The binder, a nanobody, covers two helical stretches of archaeal prefoldin subunit beta and both ends of its chain, a surface mixing polar and hydrophobic side chains. Every structure and binding outcome here is a computed prediction, with no affinity measurement behind it.

Target: MVELNLTPHLQEKLEQAQKLQGELEVIVAQRYQLEVSLKEVEKSLEELEKVGDDAPIYKHVGSILVRAKSKDEVKKELEEKKEMLELRIKAVQRQQELLQKKYEEIQREFAAAYGGGAVSG

Starting nanobody, the first baseline: QVQLQESGGGLVQAGGSLRLTCALSERIFRRYNTGWFRQPPGKEREFVASLSASGLLTHYTDSVKGRFTISRDNAENTLYLQMNSLKTEDTAVYYCAASKPFIIGVPEFYDYWGQGTQVTVSS

Folding the sequences together gives this model.
């Protein structure tokens, strides 16, 4: 294992980079889970369009299935969930971009100190 | 003892593809961040791509973004670099490497290095 002789400033930056890596991993995992949920809602909306207006439709309420009042009720609920998920994804993406920029600044400081290459996400 | 070993290099025409493989010991693969560097003829070793130990974070140098993809196979303790749309400028010896901190593009932070595999892209 190679030991590096870091200035106090660079040692502080190394610790910041390690913390940012952990935060980025949490944010990326959150984004992916939201994206999976969004795809599931989009699939449900797609399948709902194939259902006739008179067909029985059931939805989960906790651990039970309840017959929905109408196709339009289910569509409205799914569209609202889709909009909520889209807003949450955008918020998480903005958080990821901010953390990524901070991380890239630290990478550039180390690249300048050691002559490393450019980094992009 | 060899802890990182690259393979898959060779001669390819511009526009072609190659996939590089790096076999890592289980200990390194499980705990270390990994990446690829390259050394073009007559130039210093430069960063290509990195992948965090979790497999969640990737980074690429600008010149390969969109053309190269880094990935891993946890069952085989293997790191990959898929290189598409190769250019003559991609000619280099390619190295896989592993580091504890996820400091991208600074060779001094990488504790383990493979021996390198030559990639030559002809026009």

Numbering runs sequentially along each chain. Replacements are always in the nanobody, and the residues they contact belong to the target.

## Mutant 1

His59 in CDR2 hydrogen-bonds to target Gln100 and lies against Tyr103 and residues 119–121. Ile104 in CDR3 touches Gln107 and Val119. Which way does predicted binding move with histidine 59 to methionine and isoleucine 104 to proline?

Upward, making this the baseline. Met59 gives up the Gln100 bond but retains Tyr103, Val119 and Ser120, while Pro104 keeps a backbone bond to Gln107. Methionine may suit these partly hydrophobic neighbours, and proline may stiffen the loop.

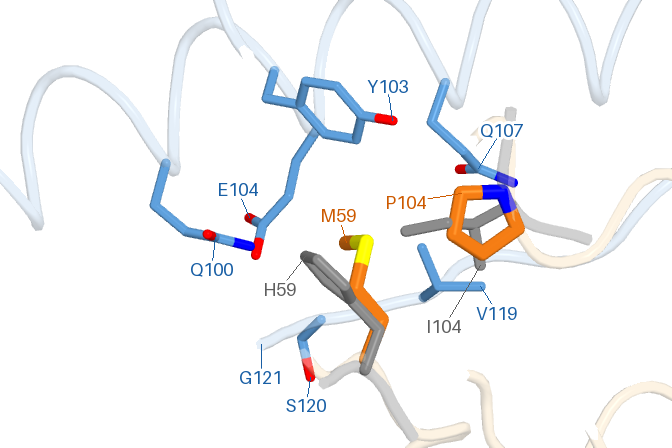
Histidine 59 to methionine and isoleucine 104 to proline near target Tyr103, Gln107 and Val119, with old side chains gray, new ones orange and target residues blue. The close-ups each come from a single predicted structure, whose polar contacts are dashed; only those that persist from model to model count as bonds in the text.

## Mutant 2

Ser52 in CDR2 hydrogen-bonds to target Glu25, and Phe109 in CDR3 rests on Leu4 and Phe110. Do serine 52 to valine and phenylalanine 109 to leucine compromise recognition?

Yes, predicted recognition suffers. Val52 touches Gln21 but has no hydroxyl for Glu25, and Leu109 reaches only Leu4. Either loss could be responsible.

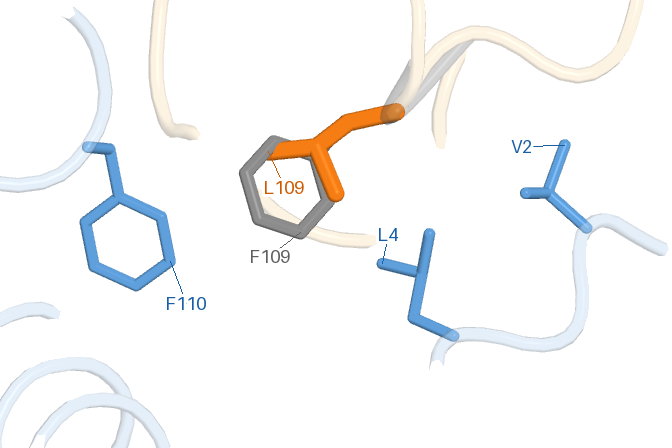
Phenylalanine 109 to leucine, with target Leu4 and Phe110.

## Mutant 3

Met59 contacts target Tyr103, Val119 and Ser120, while Phe109 covers Leu4 and Phe110. Characterise the outcome of methionine 59 to valine with phenylalanine 109 to arginine.

Predicted binding is severely impaired, and no reliable complex emerges. Valine may be too short, or arginine's charge unwelcome on a hydrophobic patch.

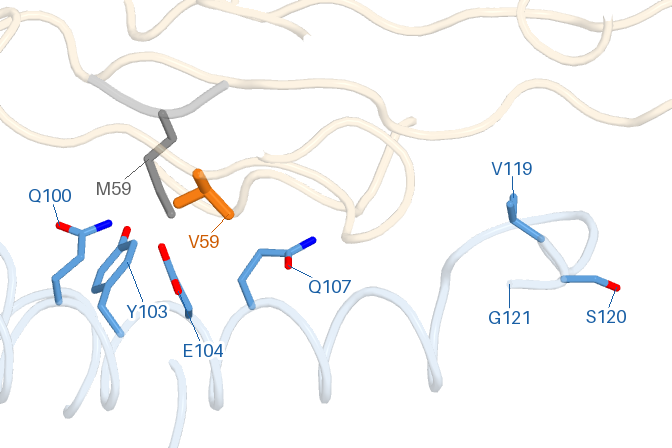
Methionine 59 to valine, with target Tyr103, Val119 and Ser120.

## Mutant 4

Pro104 bonds to target Gln107 through its backbone; Tyr110 in CDR3 has no lasting contact. What do proline 104 to leucine and tyrosine 110 to threonine do to the complex's strength?

They weaken it in the model. Leu104 keeps the bond and reaches target Phe110, but the nanobody shifts and its Leu56 and Leu57 leave Glu25. Either replacement may reshape CDR3.

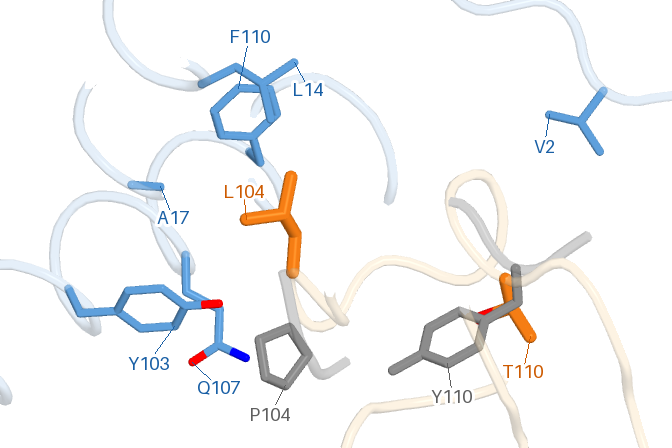
Proline 104 to leucine and tyrosine 110 to threonine, with target Gln107 and Phe110.

## Mutant 5

Leu56 in CDR2 leans on target Glu25 and Val28, and Gly105 in CDR3 skims Gln107 and the C-terminal tail. Assess whether leucine 56 to glycine with glycine 105 to arginine gains or loses affinity.

It is predicted to lose affinity. Gly56 offers little contact. Arg105 engages Gln107, but the nanobody shifts and its Phe47 and Met59 lose Val119, perhaps because arginine crowds the tail.

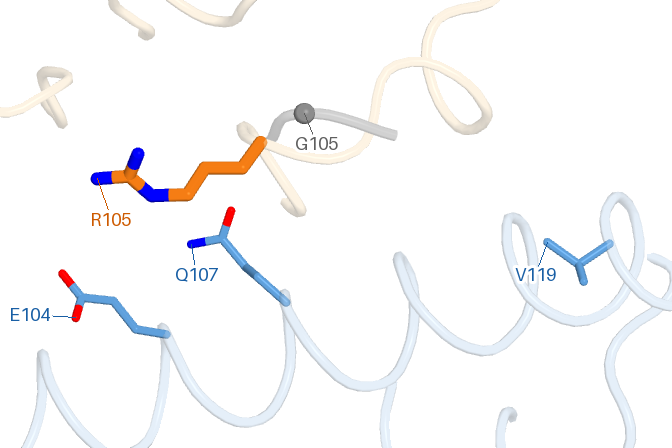
Glycine 105 to arginine, with target Gln107 and Val119.

## Mutant 6

Gly105 again skims the target's tail, and Phe109 sits on Leu4 and Phe110. Do glycine 105 to histidine and phenylalanine 109 to isoleucine disrupt association?

Yes, modelled association is poorer. Ile109 keeps both partners and His105 bonds to Gln107, yet the nanobody's Met59 and Tyr60 lose tail contacts. Bulk at 105 is again a suspect.

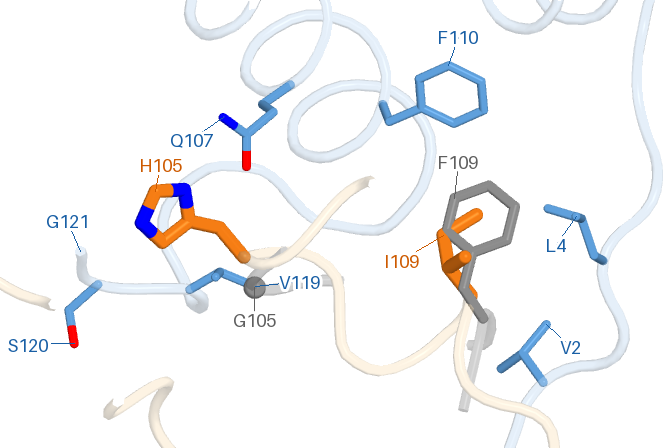
Glycine 105 to histidine and phenylalanine 109 to isoleucine, with target Leu4, Gln107 and Phe110.

## Mutant 7

Thr58 in CDR2 grazes target Gly121, and Phe109 meets Leu4 and Phe110. Which way does predicted binding move with threonine 58 to aspartate and phenylalanine 109 to tyrosine?

Sharply downward, with no dependable placement. Aspartate might repel the target's terminal carboxylate, or the hydroxyl might fit poorly among hydrophobic groups.

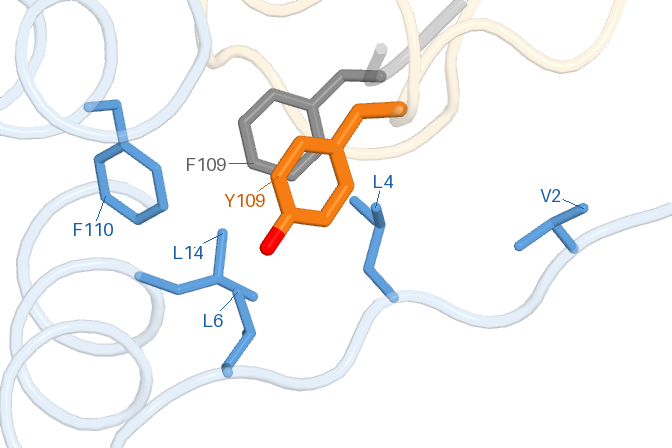
Phenylalanine 109 to tyrosine, with target Leu4, Leu14 and Phe110.

## Mutant 8

Lys100 in CDR3 lies against target Met1, while Tyr110 has no stable partner. Do lysine 100 to tyrosine and tyrosine 110 to arginine compromise recognition?

Yes, predicted recognition falls steeply, leaving the arrangement uncertain. So few contacts hardly explain this; the pair may support CDR3's shape.

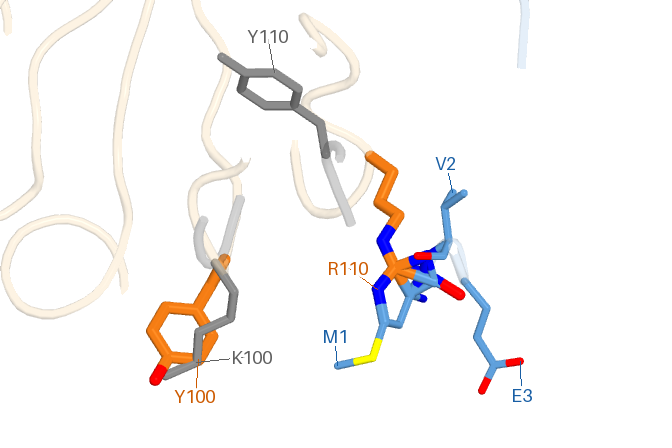
Lysine 100 to tyrosine and tyrosine 110 to arginine, with target Met1, Val2 and Glu3.

## Mutant 9

Pro101 in CDR3 brushes target Leu14, and Pro104 makes a backbone bond to Gln107. Characterise the outcome of proline 101 to tyrosine with proline 104 to serine.

Predicted binding is about unchanged, so the baseline stays. Tyr101 covers Leu14 and Gln18 and Ser104 keeps the bond, but the nanobody's Met59 loses Tyr103. Gains and losses may cancel.

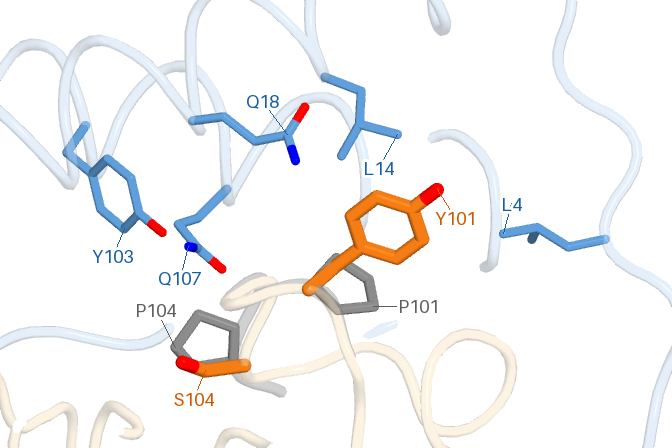
Proline 101 to tyrosine and proline 104 to serine, with target Leu14, Gln18 and Gln107.

## Mutant 10

Phe102 in CDR3 contacts target Gln21 and Tyr103, also bonding to the latter through its backbone. Tyr110 has no regular contact. What do phenylalanine 102 to serine and tyrosine 110 to methionine do to the complex's strength?

They are predicted to weaken it. Neither new residue holds a contact, and serine is probably too small to stand in for the ring.

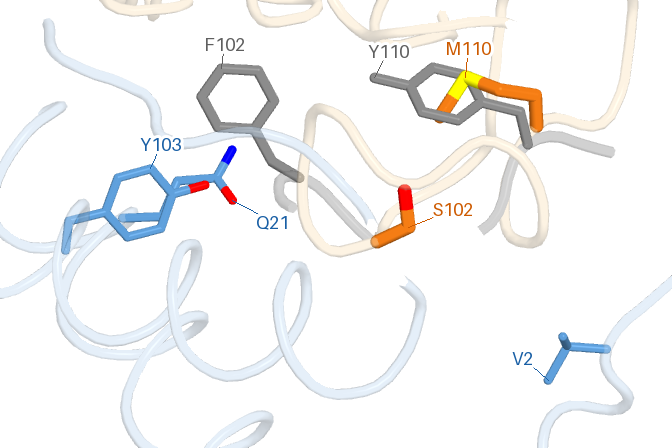
Phenylalanine 102 to serine and tyrosine 110 to methionine, with target Gln21 and Tyr103.

## Mutant 11

Leu57 in CDR2 nestles against target Gln21, Leu24 and Glu25, and Thr58 grazes Gly121. Assess whether leucine 57 to lysine with threonine 58 to histidine gains or loses affinity.

A large loss is expected, with no trustworthy binding geometry. Burying a charge against Leu24 is a plausible cause, though histidine may contribute.

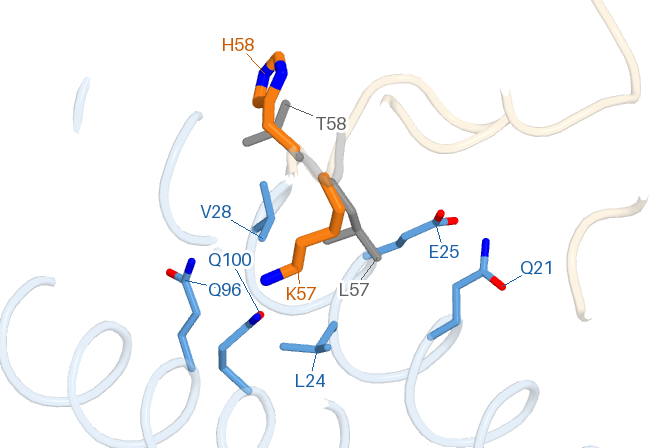
Leucine 57 to lysine and threonine 58 to histidine, overlaid on the baseline pose with target Gln21, Leu24 and Glu25.

## Mutant 12

Asn33 in CDR1 is only lightly in contact with target Gln21, while Phe102 spans Gln21 and Tyr103. Do asparagine 33 to methionine and phenylalanine 102 to valine disrupt association?

Yes, computed association declines. Met33 finds no steady partner, and Val102 merely brushes Leu14 and Tyr103. Hydrophobicity without reach seems insufficient at 102.

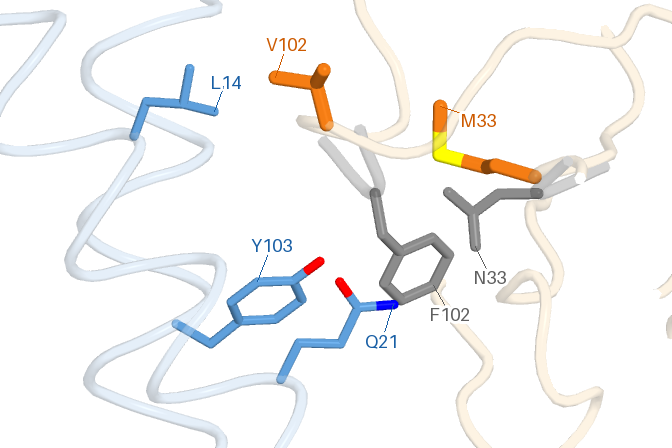
Asparagine 33 to methionine and phenylalanine 102 to valine, with target Leu14, Gln21 and Tyr103.

## Mutant 13

Met59 touches target Tyr103, Val119 and Ser120, and Pro104 bonds to Gln107. Which way does predicted binding move with methionine 59 to histidine and proline 104 to serine?

Downward. Ser104 bonds to Gln107, but His59 contacts Glu104 instead, the nanobody shifts, and its framework loses tail contacts. Since mutant 9 carries Ser104 without a net loss, methionine's removal may matter more.

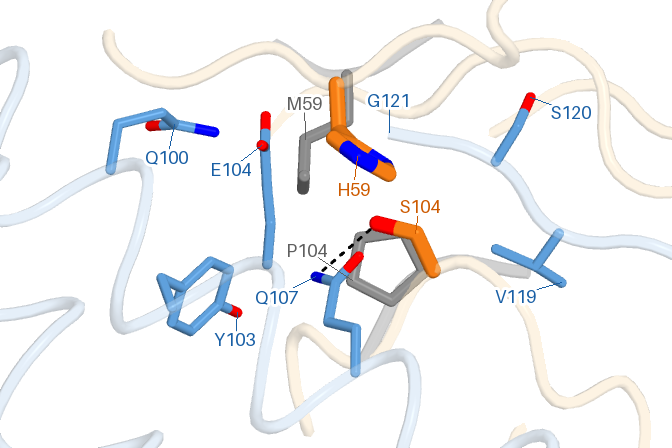
Methionine 59 to histidine and proline 104 to serine, with target Tyr103, Glu104 and Gln107.

## Mutant 14

Arg30 in CDR1 has no persistent contact, and Pro101 brushes target Leu14. Do arginine 30 to serine and proline 101 to tyrosine compromise recognition?

No, predicted recognition improves, and both join the baseline. Tyr101 settles on Leu14, and the nanobody's Gly105 gains a backbone bond to Gly117. The ring plausibly helps by covering leucine, though Ser30, which makes no steady contact, could act indirectly.

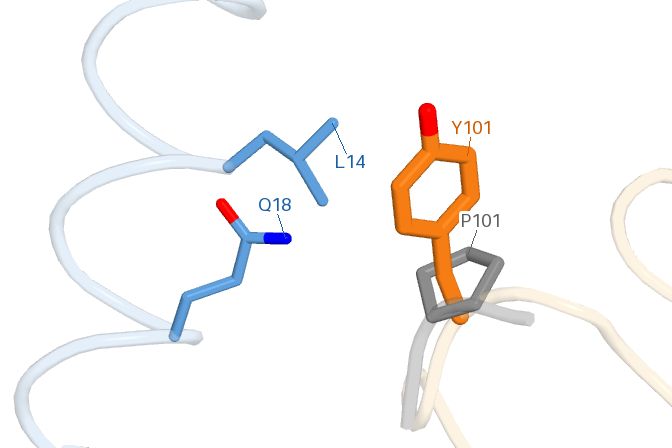
Proline 101 to tyrosine, with target Leu14 and Gln18.

## Mutant 15

Leu56 now rests on target Glu25, and Asp111 in CDR3 skims Met1 and Val2. Characterise the outcome of leucine 56 to tyrosine with aspartate 111 to glutamate.

Predicted binding is impaired. Tyr56 moves to Val28 and Ala29, and Glu111 lies against Met1 and Val2, but the nanobody's Gly105 loses its Gly117 bond. The larger side chains may disturb the fit.

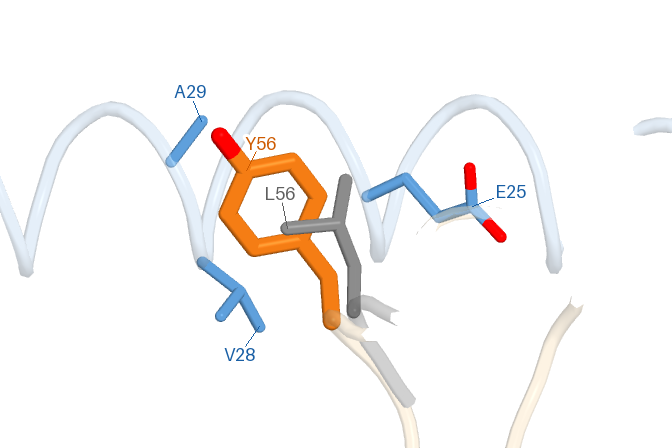
Leucine 56 to tyrosine, with target Glu25, Val28 and Ala29.

## Mutant 16

Ser54 in CDR2 hydrogen-bonds to target Glu25, and Leu57 contacts Gln21, Leu24 and Glu25. What do serine 54 to arginine and leucine 57 to glutamate do to the complex's strength?

They weaken it greatly in the prediction, which yields no convincing structure. Glutamate would put charge against Leu24 and could repel Glu25, while arginine may be too long for serine's place.

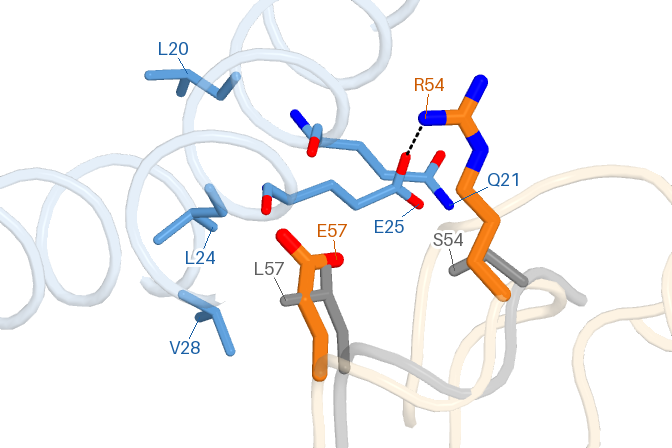
Serine 54 to arginine and leucine 57 to glutamate, with target Gln21, Leu24 and Glu25.

## Mutant 17

Thr58 grazes target Gly121, and Phe102 spans Gln21 and Tyr103. Assess whether threonine 58 to proline with phenylalanine 102 to tyrosine gains or loses affinity.

It is predicted to gain affinity and becomes the baseline. Tyr102 keeps Gln21 and the backbone bond to Tyr103, Pro58 skims the tail, and the nanobody's Leu56 regains Val28. These small contact changes leave the gain largely unexplained, though proline may steady CDR2.

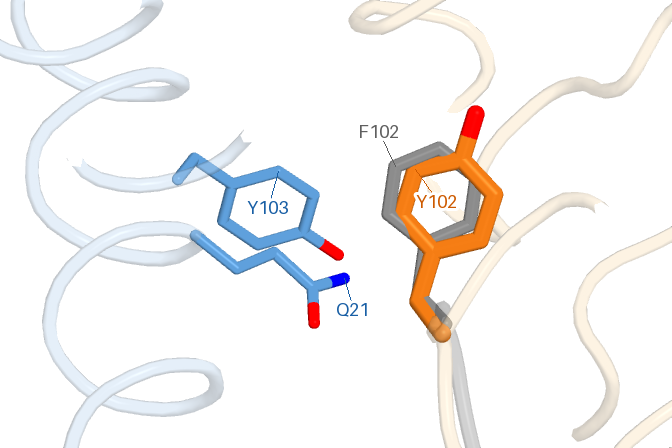
Phenylalanine 102 to tyrosine, with target Gln21 and Tyr103.

## Mutant 18

Ser54 hydrogen-bonds to target Glu25, and Asp111 now bonds to the backbone of Val2. Do serine 54 to isoleucine and aspartate 111 to glutamate disrupt association?

Yes, predicted association is weaker. Ile54 touches Glu25 without bonding, and Glu111 only brushes Met1. Both sites seem to suit short polar side chains.

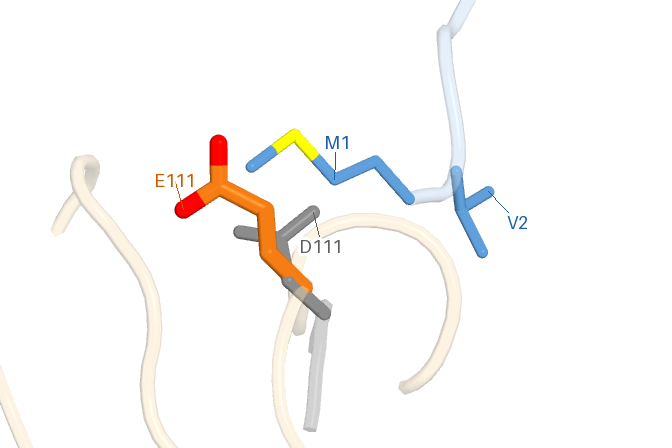
Aspartate 111 to glutamate, with target Met1 and Val2.

## What the target asks of a binder

The best design is mutant 17, with a confidently modelled interface and far better predicted binding than the start. It carries Ser30, Pro58, Met59, Tyr101, Tyr102 and Pro104.

Final sequence: QVQLQESGGGLVQAGGSLRLTCALSERIFSRYNTGWFRQPPGKEREFVASLSASGLLPMYTDSVKGRFTISRDNAENTLYLQMNSLKTEDTAVYYCAASKYYIPGVPEFYDYWGQGTQVTVSS

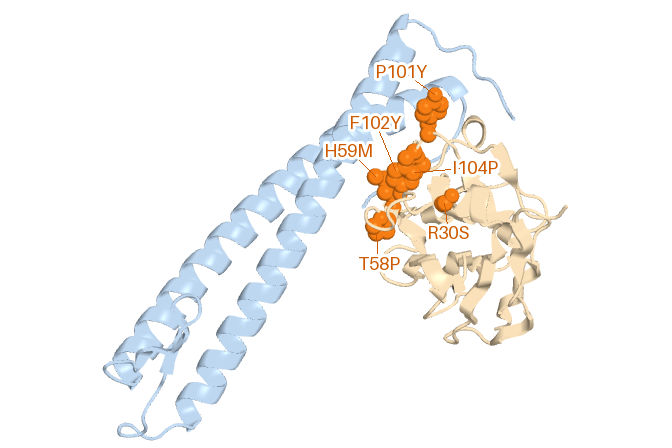
The final complex, with the target pale blue, the nanobody pale orange and side chains that differ from the start as orange spheres.

Because replacements come in pairs, preferences at single positions remain inferences. In CDR2, the predictions favor serines at 52 and 54 to bond with target Glu25, leucines at 56 and 57 against the same helix, and proline at 58. Methionine at 59 bridges the target's Tyr103 and its tail, which the nanobody's framework residues Phe47, Tyr60, Asp62 and Lys65 also hold.

In CDR3, they favor aromatic rings at 101 and 102 over target Leu14 and Gln21, proline at 104 and glycine at 105. The nanobody's Ile103, Val106 and Phe109 surround target Phe110, and its Asp111 bonds to the backbone of Val2.

They argue against charge at 57, small side chains at 102, bulk at 105, lengthening Asp111, and replacing Phe109 or Tyr110, even though Tyr110 makes no steady contact. New local contacts appear to count for little when the hold on Glu25 or the tail is lost.